The target is a nucleic acid binding OB-fold protein of the tRNA/helicase type from Desulfurococcales, or possibly one domain of it: MSSKKVLFEGVIVGFESPPGYSDPALFIQGSINNETASFYLLIPREKHNEYMRLGVGQMISGRGVIVSTEPLIIKLIGDEE

The starting antibody Fv, numbered sequentially along each chain: VH: QVQLVQSGAEVKKPGSSVKVSCKASGYTISGSSLHWVRQAPGQGLEWIGYILHGWGSTEYNQKFKDKATITADESTNTAYMELSSLRSEDTAVYYCARLFHGRSYWGQGTLVTVSS VL: DIQMTQSPSTLSASVGDRVTITCSASSSIKIIHWYQQKPGKAPKLLIYTTSNLESGVPARFSGSGSGTEFTLTISSLQPDDFATYYCHQYSSYPSTFGQGTKVEVK

Here is the predicted structure of the unmutated complex.
């Protein structure tokens, strides 16, 4: 589960902590490996300022690791990971 | 059930300050962005800024960066907005809001009246 | 800043009318939101991400658009729909609202 790497893309539709998390995440409507999905995207703390100024409606894409499937939660990883 | 309950109406003199509170229940305020929006009498809605307390971050409309200070207290689950150097044009209803896709929650509004 | 301009500013309509409100953005944006506000009340979300109805919003409401032009449509106006409507963009700093469209009894 924690090692499953995916490609994601979609629109930021909100800032919300996932169930069981205290820290906010992005909520994304889009796709994971080209399959339509809505999901939480966990942002590493060092990237919070970069993502703080993104608003609802901005497109985002990248690579991540699935850390939960119900609800669907993806952790953002760097391009070299 | 999510609720945002704001402090009561205020009447203030020009040059003074006011601190409006927004107490959240049904969720933890650090887990989501909390926004402040104002509406002057007979006018439209104007976004002031937000706090994303769980990230330790605030963001302001540039128009309000020297007017408003947004903070939060996680132990009381309460957000605050302080308005400084009040002028008559700051007279408005001030709302706090949790804005999220498909779920939007607003406080009841706090009327701040600035008059001599 | 992205300016959101609504048209018309005031609309007189009768129960049963099809009502269309437009919102123009000063530069291209991906999505917008629509709010309804009645006097003395906080705004209420109707439509999020351009076309999705908020829970409990009647199906007579719909939204569409892209780029710089977005619309809110009420297919058959009901007495509960006389209110002021605001479009809202939150995808670009700073977040901005349209100036509002008052829908009033003809």
């Amino acid at each position: 589960m924690s090692s499953k790497k995916v490609l994601f893309e979609g629109v930021i539709v909100g800032f919300e902590s996932p169930p069981g998390y205290s820290d906010p995440a992005l909520f994304i409507q889009g796709s994971i490996n080209n399959e339509t999905a809505s999901f939480y995207l966990l942002i590493p703390r060092e990237k919070h300022n970069e993502y703080m100024r993104l608003g609802v409606g901005q497109m985002i894409s990248g690579r991540g690791v699935i850390v939960s499937t119900e609800p669907l939660i993806i952790k953002l990883i760097g391009d070299e990971e | 059930q999510v609720q945002l309950v704001q402090s009561g109406a205020e009447v203030k003199k020009p040059g003074s300050s006011v601190k409006v509170s927004c107490k959240a229940s049904g969720y933890t305020i650090s887990g989501s962005s909390l926004h402040w929006v104002r509406q002057a009498p007979g006018q439209g809605l104007e976004w002031i800024g937000y706090i994303l307390h769980g990230w330790g971050s605030t963001e302001y409309n540039q128009k309000f960066k020297d007017k408003a200070t947004i903070t939060a207290d996680e132990s009381t689950n309460t957000a605050y907005m302080e308005l400084s150097s009040l002028r008559s044009e700051d007279t408005a209803v001030y709302y706090c809001a949790r804005l999220f896709h498909g779920r939007s929650y607003w406080g009841q509004g706090t009327l701040v009246t600035v008059s001599s | 800043d992205i300016q959101m301009t609504q048209s018309p500013s005031t609309l007189s309509a009768s129960v049963g009318d099809r009502v269309t409100i437009t919102c123009s953005a000063s530069s291209s944006i991906k999505i917008i939101h629509w709010y309804q506000q009645k006097p003395g009340k906080a705004p209420k979300l109707l439509i999020y991400t351009t076309s999705n109805l908020e829970s409990g919003v009647p199906a007579r409401f719909s939204g569409s658009g892209s780029g710089t032009e977005f619309t809110l449509t009420i297919s058959s106006l009901q007495p509960d729909d006389f209110a002021t409507y605001y479009c809202h963009q939150y995808s670009s700093y700073p977040s901005t609202f349209g100036q509002g469209t008052k829908v009033e009894v003809k």

All structures and effects on binding here come from computational prediction, and none has been measured.

## Trial 1: heavy 52 and light 90

With heavy p.Leu52Met and light p.Tyr90Leu, the antibody is predicted to be a far poorer binder than the starting design. Heavy Leu52, in CDR-H2, rests against target Phe15, Pro24 and Met52, while light Tyr90, in CDR-L3, covers target Val56. The variant cannot be placed reliably on the target. Both swaps reshape a hydrophobic contact, and either could be responsible, so the starting design stands.

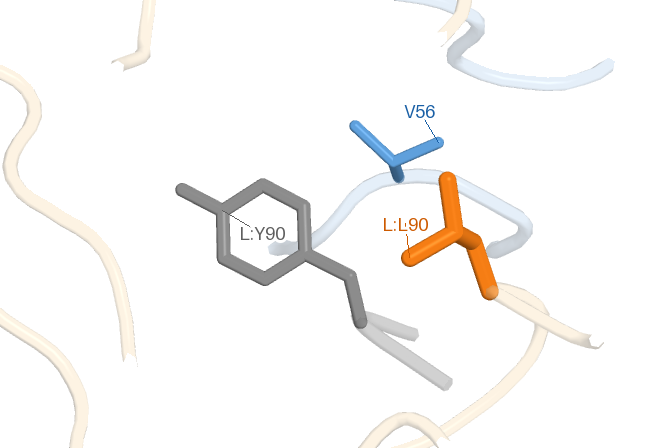
Light p.Tyr90Leu beside target Val56, with the old side chain gray, the new one orange and the target blue. Throughout, dashed lines are the polar contacts of just the one model drawn; only those that persist from model to model count as bonds in the text.

## Trial 2: heavy 31 and 33

Heavy p.Gly31Asn with heavy p.Ser33Tyr is a large predicted regression from the starting design. In CDR-H1, Gly31 makes a backbone hydrogen bond with target Ser17, and Ser33 sits against target Phe15. Again no dependable binding mode emerges. The loop may lie too close to the target to accept the extra bulk, though we cannot separate the two swaps.

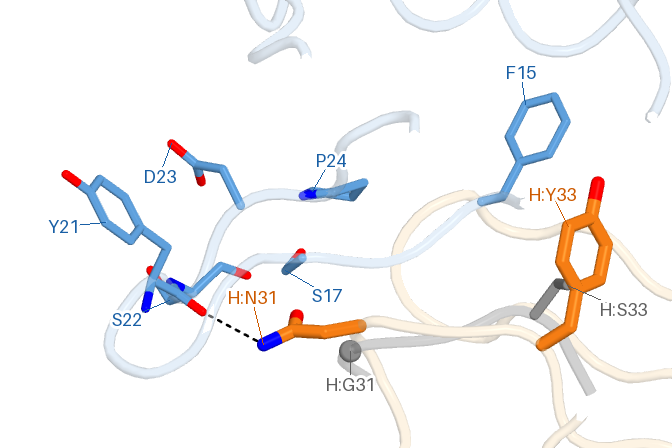
Heavy p.Gly31Asn and p.Ser33Tyr near target Phe15, Ser17 and Tyr21 through Pro24.

## Trial 3: heavy 54

The heavy p.Gly54Ala variant shows a large loss in computed affinity. Gly54 only grazes target Asp23 and Pro24, yet one added methyl group leaves the complex without a convincing pose. Perhaps there is no room for it, or CDR-H2 needs a backbone conformation that glycine adopts more easily. Glycine stays.

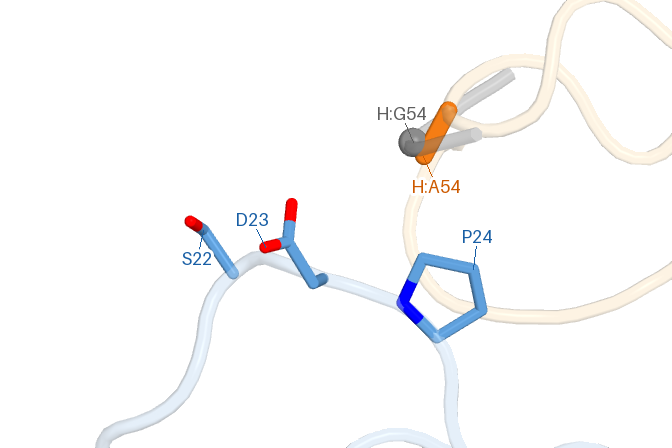
Heavy p.Gly54Ala beside target Ser22, Asp23 and Pro24.

## Trial 4: heavy 99

One would expect heavy p.Leu99Asp to bind more tightly than the starting design. Leu99, in CDR-H3, has no consistent contact, and the aspartate only brushes target Val13, Gly14 and Val56. The larger changes are around it. Heavy His101 gains a hydrogen bond to target Glu16, while heavy Gly102 and light Ser91 form backbone hydrogen bonds with target Val13 and Gly55, respectively.

Heavy Arg98 gives up its salt bridge to target Glu16, and heavy Phe100 leaves target Phe27. The aspartate presumably acts indirectly, letting the loop settle differently. This becomes the best design so far.

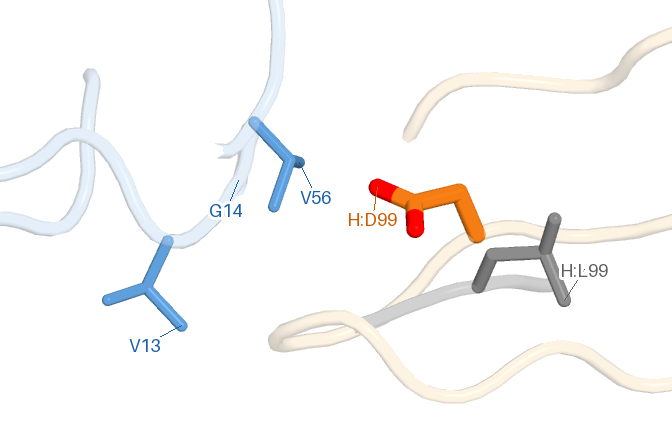
Heavy p.Leu99Asp near target Val13, Gly14 and Val56.

## Trial 5: heavy 53

Swap in heavy p.His53Ala and the modelled antibody binds much like the best design so far. Neither side chain engages the target consistently, so the ring seems dispensable despite its place in CDR-H2. With nothing gained, histidine is retained.

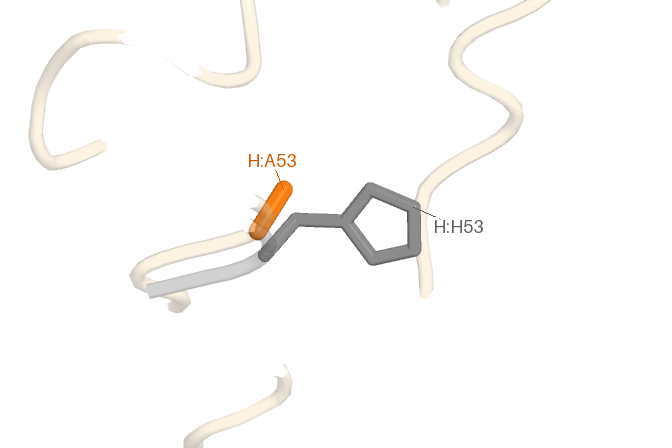
Heavy p.His53Ala, with no target residue close enough to draw.

## Trial 6: light 30

Following light p.Lys30Arg, the target is predicted to be bound better than by the best design so far. Both side chains lie against target Met59, on a strand. Elsewhere, heavy Ser32 gains packing against target Glu16 and heavy His101 loses its packing against target Val13. Arginine keeps the charge and offers a broader, flatter end that may suit the methionine, but the contacts do not really explain the gain. The swap is carried forward.

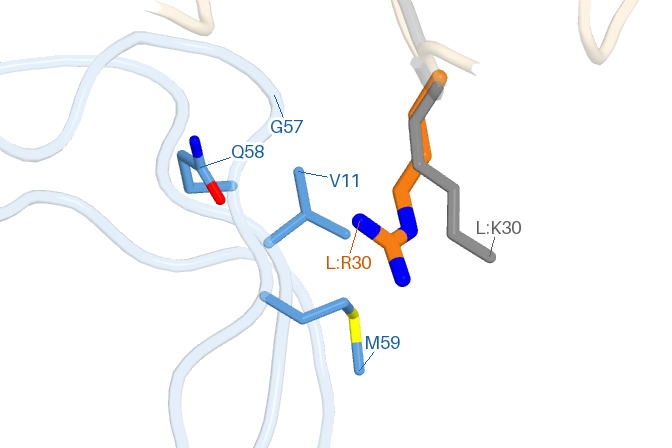
Light p.Lys30Arg with target Val11, Gly57, Gln58 and Met59.

## Trial 7: heavy 100

Heavy p.Phe100Tyr is likely on par with the best design so far. Either ring lies against target Glu16, and the added hydroxyl finds no steady partner. Phenylalanine stays for now.

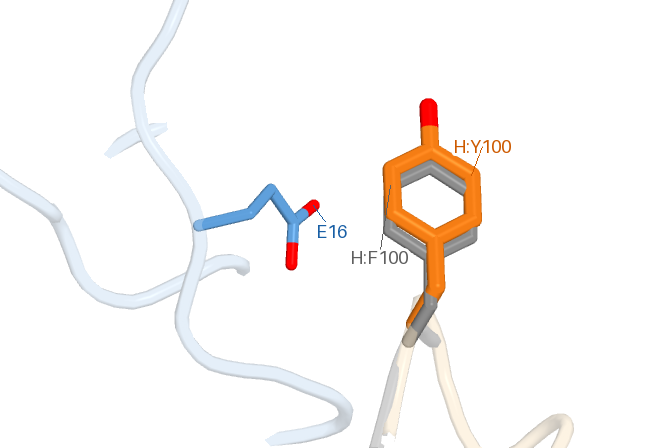
Heavy p.Phe100Tyr against target Glu16.

## Trial 8: heavy 50

Heavy p.Tyr50Asp is a predicted step back from the best design so far. Tyr50 hydrogen-bonds to the backbone of Met52 in the target's helix, whereas the aspartate forms a salt bridge with neighbouring Arg53. CDR-H2 rearranges too: heavy Leu52 and Ser57 pick up target Arg53, and heavy Trp55 reaches target Ala25.

However, heavy Leu52 loses target Pro24, heavy Trp55 loses its hydrogen bond to that residue's backbone, and heavy Glu59 leaves target Met52. The new charge pair apparently does not make up for the missing ring and these lost contacts, so tyrosine stays.

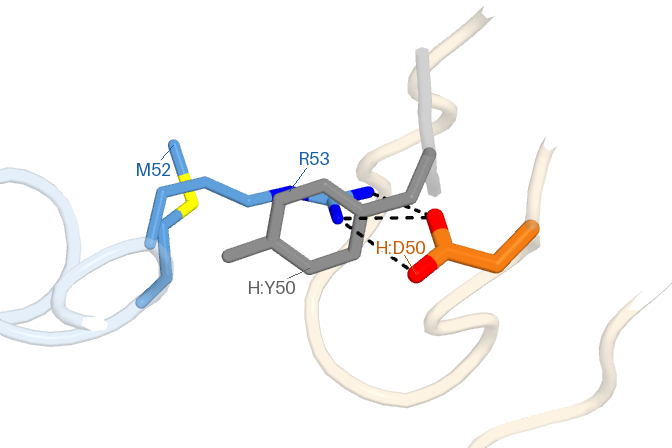
Heavy p.Tyr50Asp beside target Met52 and Arg53.

## Trial 9: heavy 29

Heavy p.Ile29Leu leaves computed affinity essentially unchanged. This CDR-H1 position makes no lasting target contact with either residue, and the similar hydrophobic side chains probably support the loop equally well. The swap is not kept.

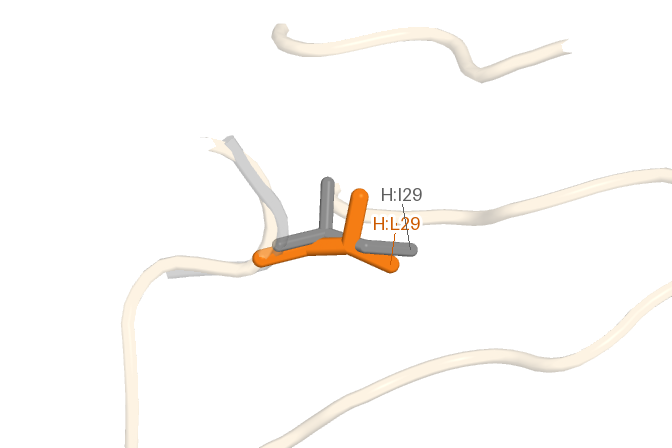
Heavy p.Ile29Leu, with no target residue near enough to show.

## Trial 10: light 31 and 93

With light p.Ile31His and light p.Tyr93Phe, one would expect far weaker binding than from the best design so far. Ile31, in CDR-L1, packs against target Val56 and Gly57, and histidine holds neither. Position 93, in CDR-L3, keeps target Arg53 but loses Gly55. Light Ser91 also loses its backbone's hydrogen bonds to target Gly55 and Gln58, and a few new packing contacts elsewhere do not compensate.

A polar ring may fit poorly where isoleucine covered a nonpolar patch, although this pair alone cannot establish that. Both swaps are dropped.

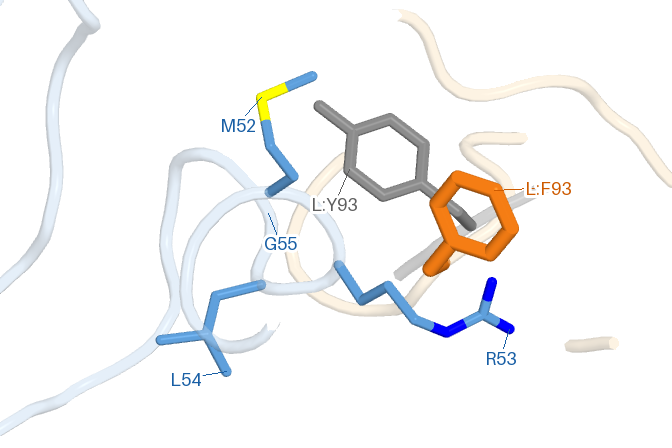
Light p.Tyr93Phe with target Met52, Arg53, Leu54 and Gly55.

## Trial 11: heavy 52 and 100

Swap in heavy p.Leu52Ile and heavy p.Phe100Tyr, and the antibody ends up a stronger predicted binder than the best design so far. Leu52 lies against target Phe15 and Pro24, while isoleucine rests on target Met52 instead. Position 100 stays on target Glu16. Heavy Gly54 gains a backbone hydrogen bond to target Arg45, and heavy Trp55 now packs against target Glu16 and hydrogen-bonds to target Ser17.

In exchange, heavy Tyr50 and Trp55 lose their hydrogen bonds to the target backbone, and heavy Ser32 comes off target Glu16. Since Tyr100 alone was neutral in trial 7, the likelier driver is the branched isoleucine reseating CDR-H2, though the two may cooperate. Both are carried forward.

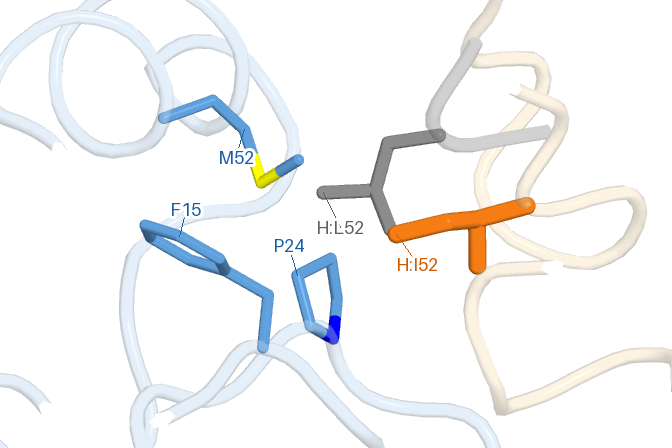
Heavy p.Leu52Ile with target Phe15, Pro24 and Met52.

## Trial 12: light 31

After light p.Ile31Val, the target should be bound about as well as by the best design so far, according to the prediction. Valine preserves the packing against target Val56 and Gly57, so a smaller branched aliphatic residue seems sufficient. Light Arg30 shifts from target Gly57 and Met59 to Gln58, heavy Tyr100 gains a hydrogen bond to target Tyr40, and heavy Ser57 loses one to target Asn49. There is no net advantage, and isoleucine stays.

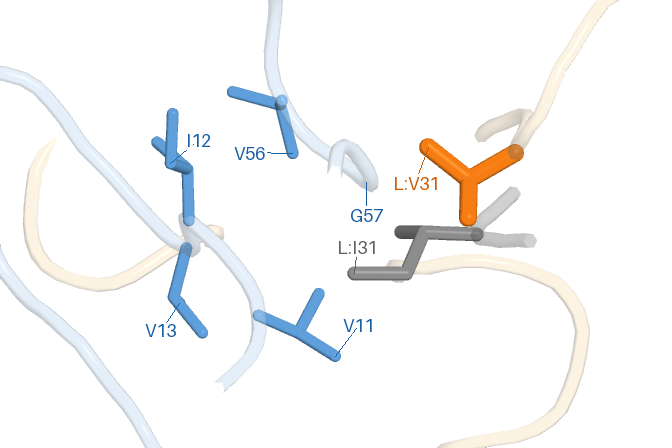
Light p.Ile31Val with target Val11, Ile12, Val13, Val56 and Gly57.

## Trial 13: heavy 55

Heavy p.Trp55Leu likely makes a far poorer binder than the best design so far. The tryptophan nestles among target Phe15, Glu16, Pro24, Ala25, His48 and Met52 and hydrogen-bonds to target Ser17. With leucine, no trustworthy pose is found. The smaller side chain probably cannot span this pocket between strands, loops and helix, and it has no hydrogen bond donor. Tryptophan is retained.

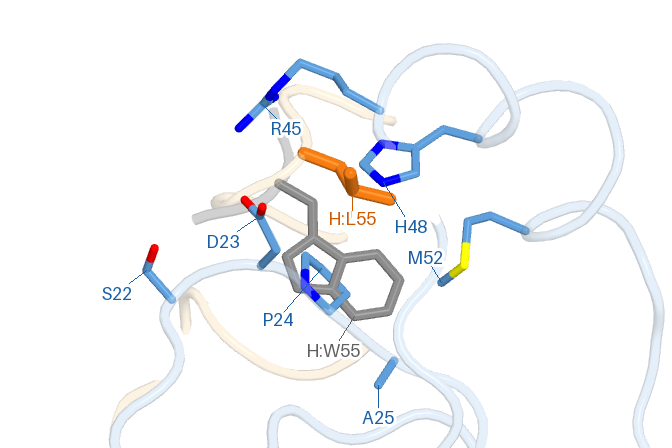
Heavy p.Trp55Leu among target Ser22 through Ala25, Arg45, His48 and Met52.

## Trial 14: heavy 57

Heavy p.Ser57Gly is a large predicted regression. The serine hydrogen-bonds to Asn49 on the target's helix, whereas glycine just skims target His48 and Met52. That bond also vanished in trial 12 without a net penalty, so it may not be the whole explanation. Glycine could also loosen the loop that presents heavy Trp55. Serine stays.

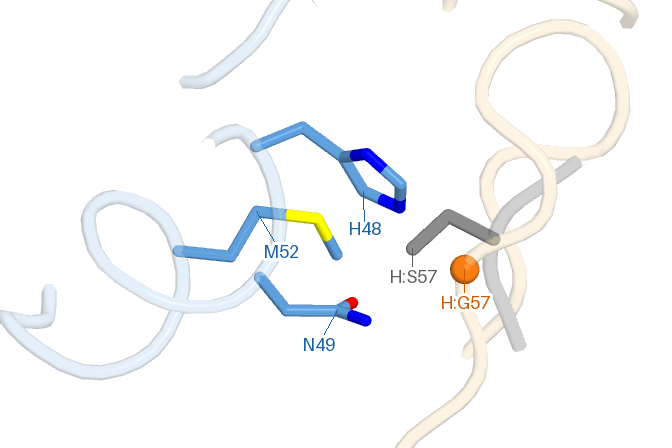
Heavy p.Ser57Gly near target His48, Asn49 and Met52.

## Trial 15: light 93

On its own, light p.Tyr93Phe brings no appreciable change in computed affinity, and it is not kept. Tyr93 now makes only glancing contact with target Met52 and Arg53, and phenylalanine only with Met52, so the hydroxyl seems to matter little. This points to light His31 as the main problem in trial 10, although the heavy chain has changed since then.

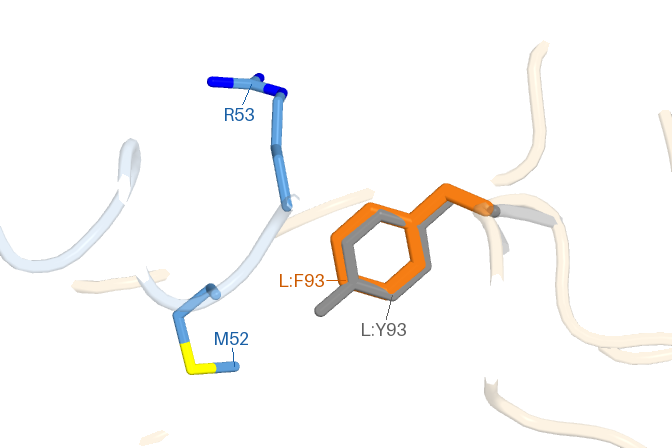
Light p.Tyr93Phe near target Met52 and Arg53.

## Trial 16: heavy 31 and 101

Heavy p.Gly31Pro with heavy p.His101Tyr would be expected to bind far more weakly than the best design so far. Proline preserves the backbone hydrogen bond with target Ser17. His101 hydrogen-bonds to target Glu16 and Tyr40 and packs against Glu16 and Phe27. Tyrosine keeps Tyr40 and Phe27 and adds Gly14, but loses Glu16 altogether, even as heavy Ser32 regains contact with it.

Losing the histidine's hold on the glutamate is a plausible cause, but proline could also strain CDR-H1. Neither swap is tested alone, and neither is kept.

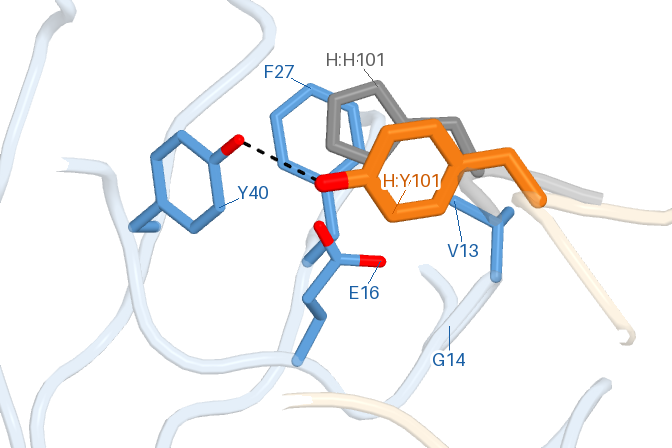
Heavy p.His101Tyr with target Val13, Gly14, Glu16, Phe27 and Tyr40.

## The resulting design

The best design overall comes from trial 11 and carries heavy p.Leu52Ile, p.Leu99Asp and p.Phe100Tyr with light p.Lys30Arg. It is predicted to bind far better than the starting design, with a confidently modelled interface.

Its sequence is: VH: QVQLVQSGAEVKKPGSSVKVSCKASGYTISGSSLHWVRQAPGQGLEWIGYIIHGWGSTEYNQKFKDKATITADESTNTAYMELSSLRSEDTAVYYCARDYHGRSYWGQGTLVTVSS VL: DIQMTQSPSTLSASVGDRVTITCSASSSIRIIHWYQQKPGKAPKLLIYTTSNLESGVPARFSGSGSGTEFTLTISSLQPDDFATYYCHQYSSYPSTFGQGTKVEVK

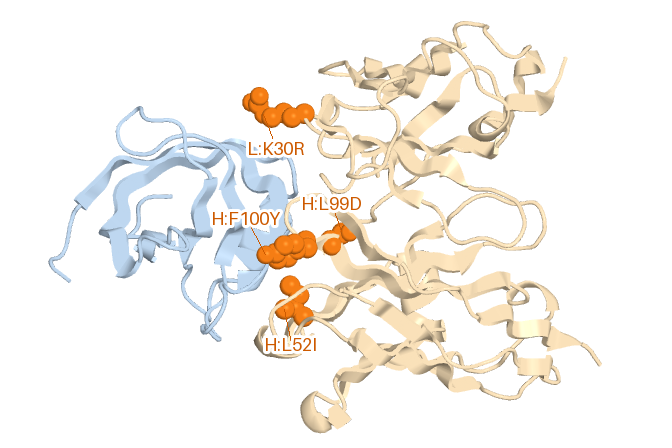
The final complex, with the target pale blue, the antibody pale orange and the side chains that differ from the start as orange spheres.

## What this target wants

The predictions favor a large aromatic anchor, heavy Trp55, in the pocket bounded by target Phe15, Pro24, His48 and Met52. Around it they favor heavy Gly54, a small polar residue at heavy 57 facing target Asn49, and heavy Tyr50 and Ile52 against target Met52.

In CDR-H3 they favor aspartate at 99, apparently to position the loop so that heavy His101 meets target Glu16 and heavy Gly102 pairs with the backbone of target Val13. Either phenylalanine or tyrosine serves at heavy 100, at least alongside heavy Leu52. On the light chain, they favor Arg30 over target Met59 and isoleucine or valine at 31 against target Val56 and Gly57, while Tyr90 and Ser91 hydrogen-bond to the backbone of target Val56.

The predictions argue against shrinking heavy Trp55, enlarging heavy Gly54, stripping heavy Ser57 to glycine, or trading heavy Tyr50 for a salt bridge. Histidine at light 31 and replacements at heavy 31, 33 and 101 or light 90 are suspect, though seen only in pairs. Heavy 29 and 53 and light 93 tolerate the swaps tried but offer no predicted gain.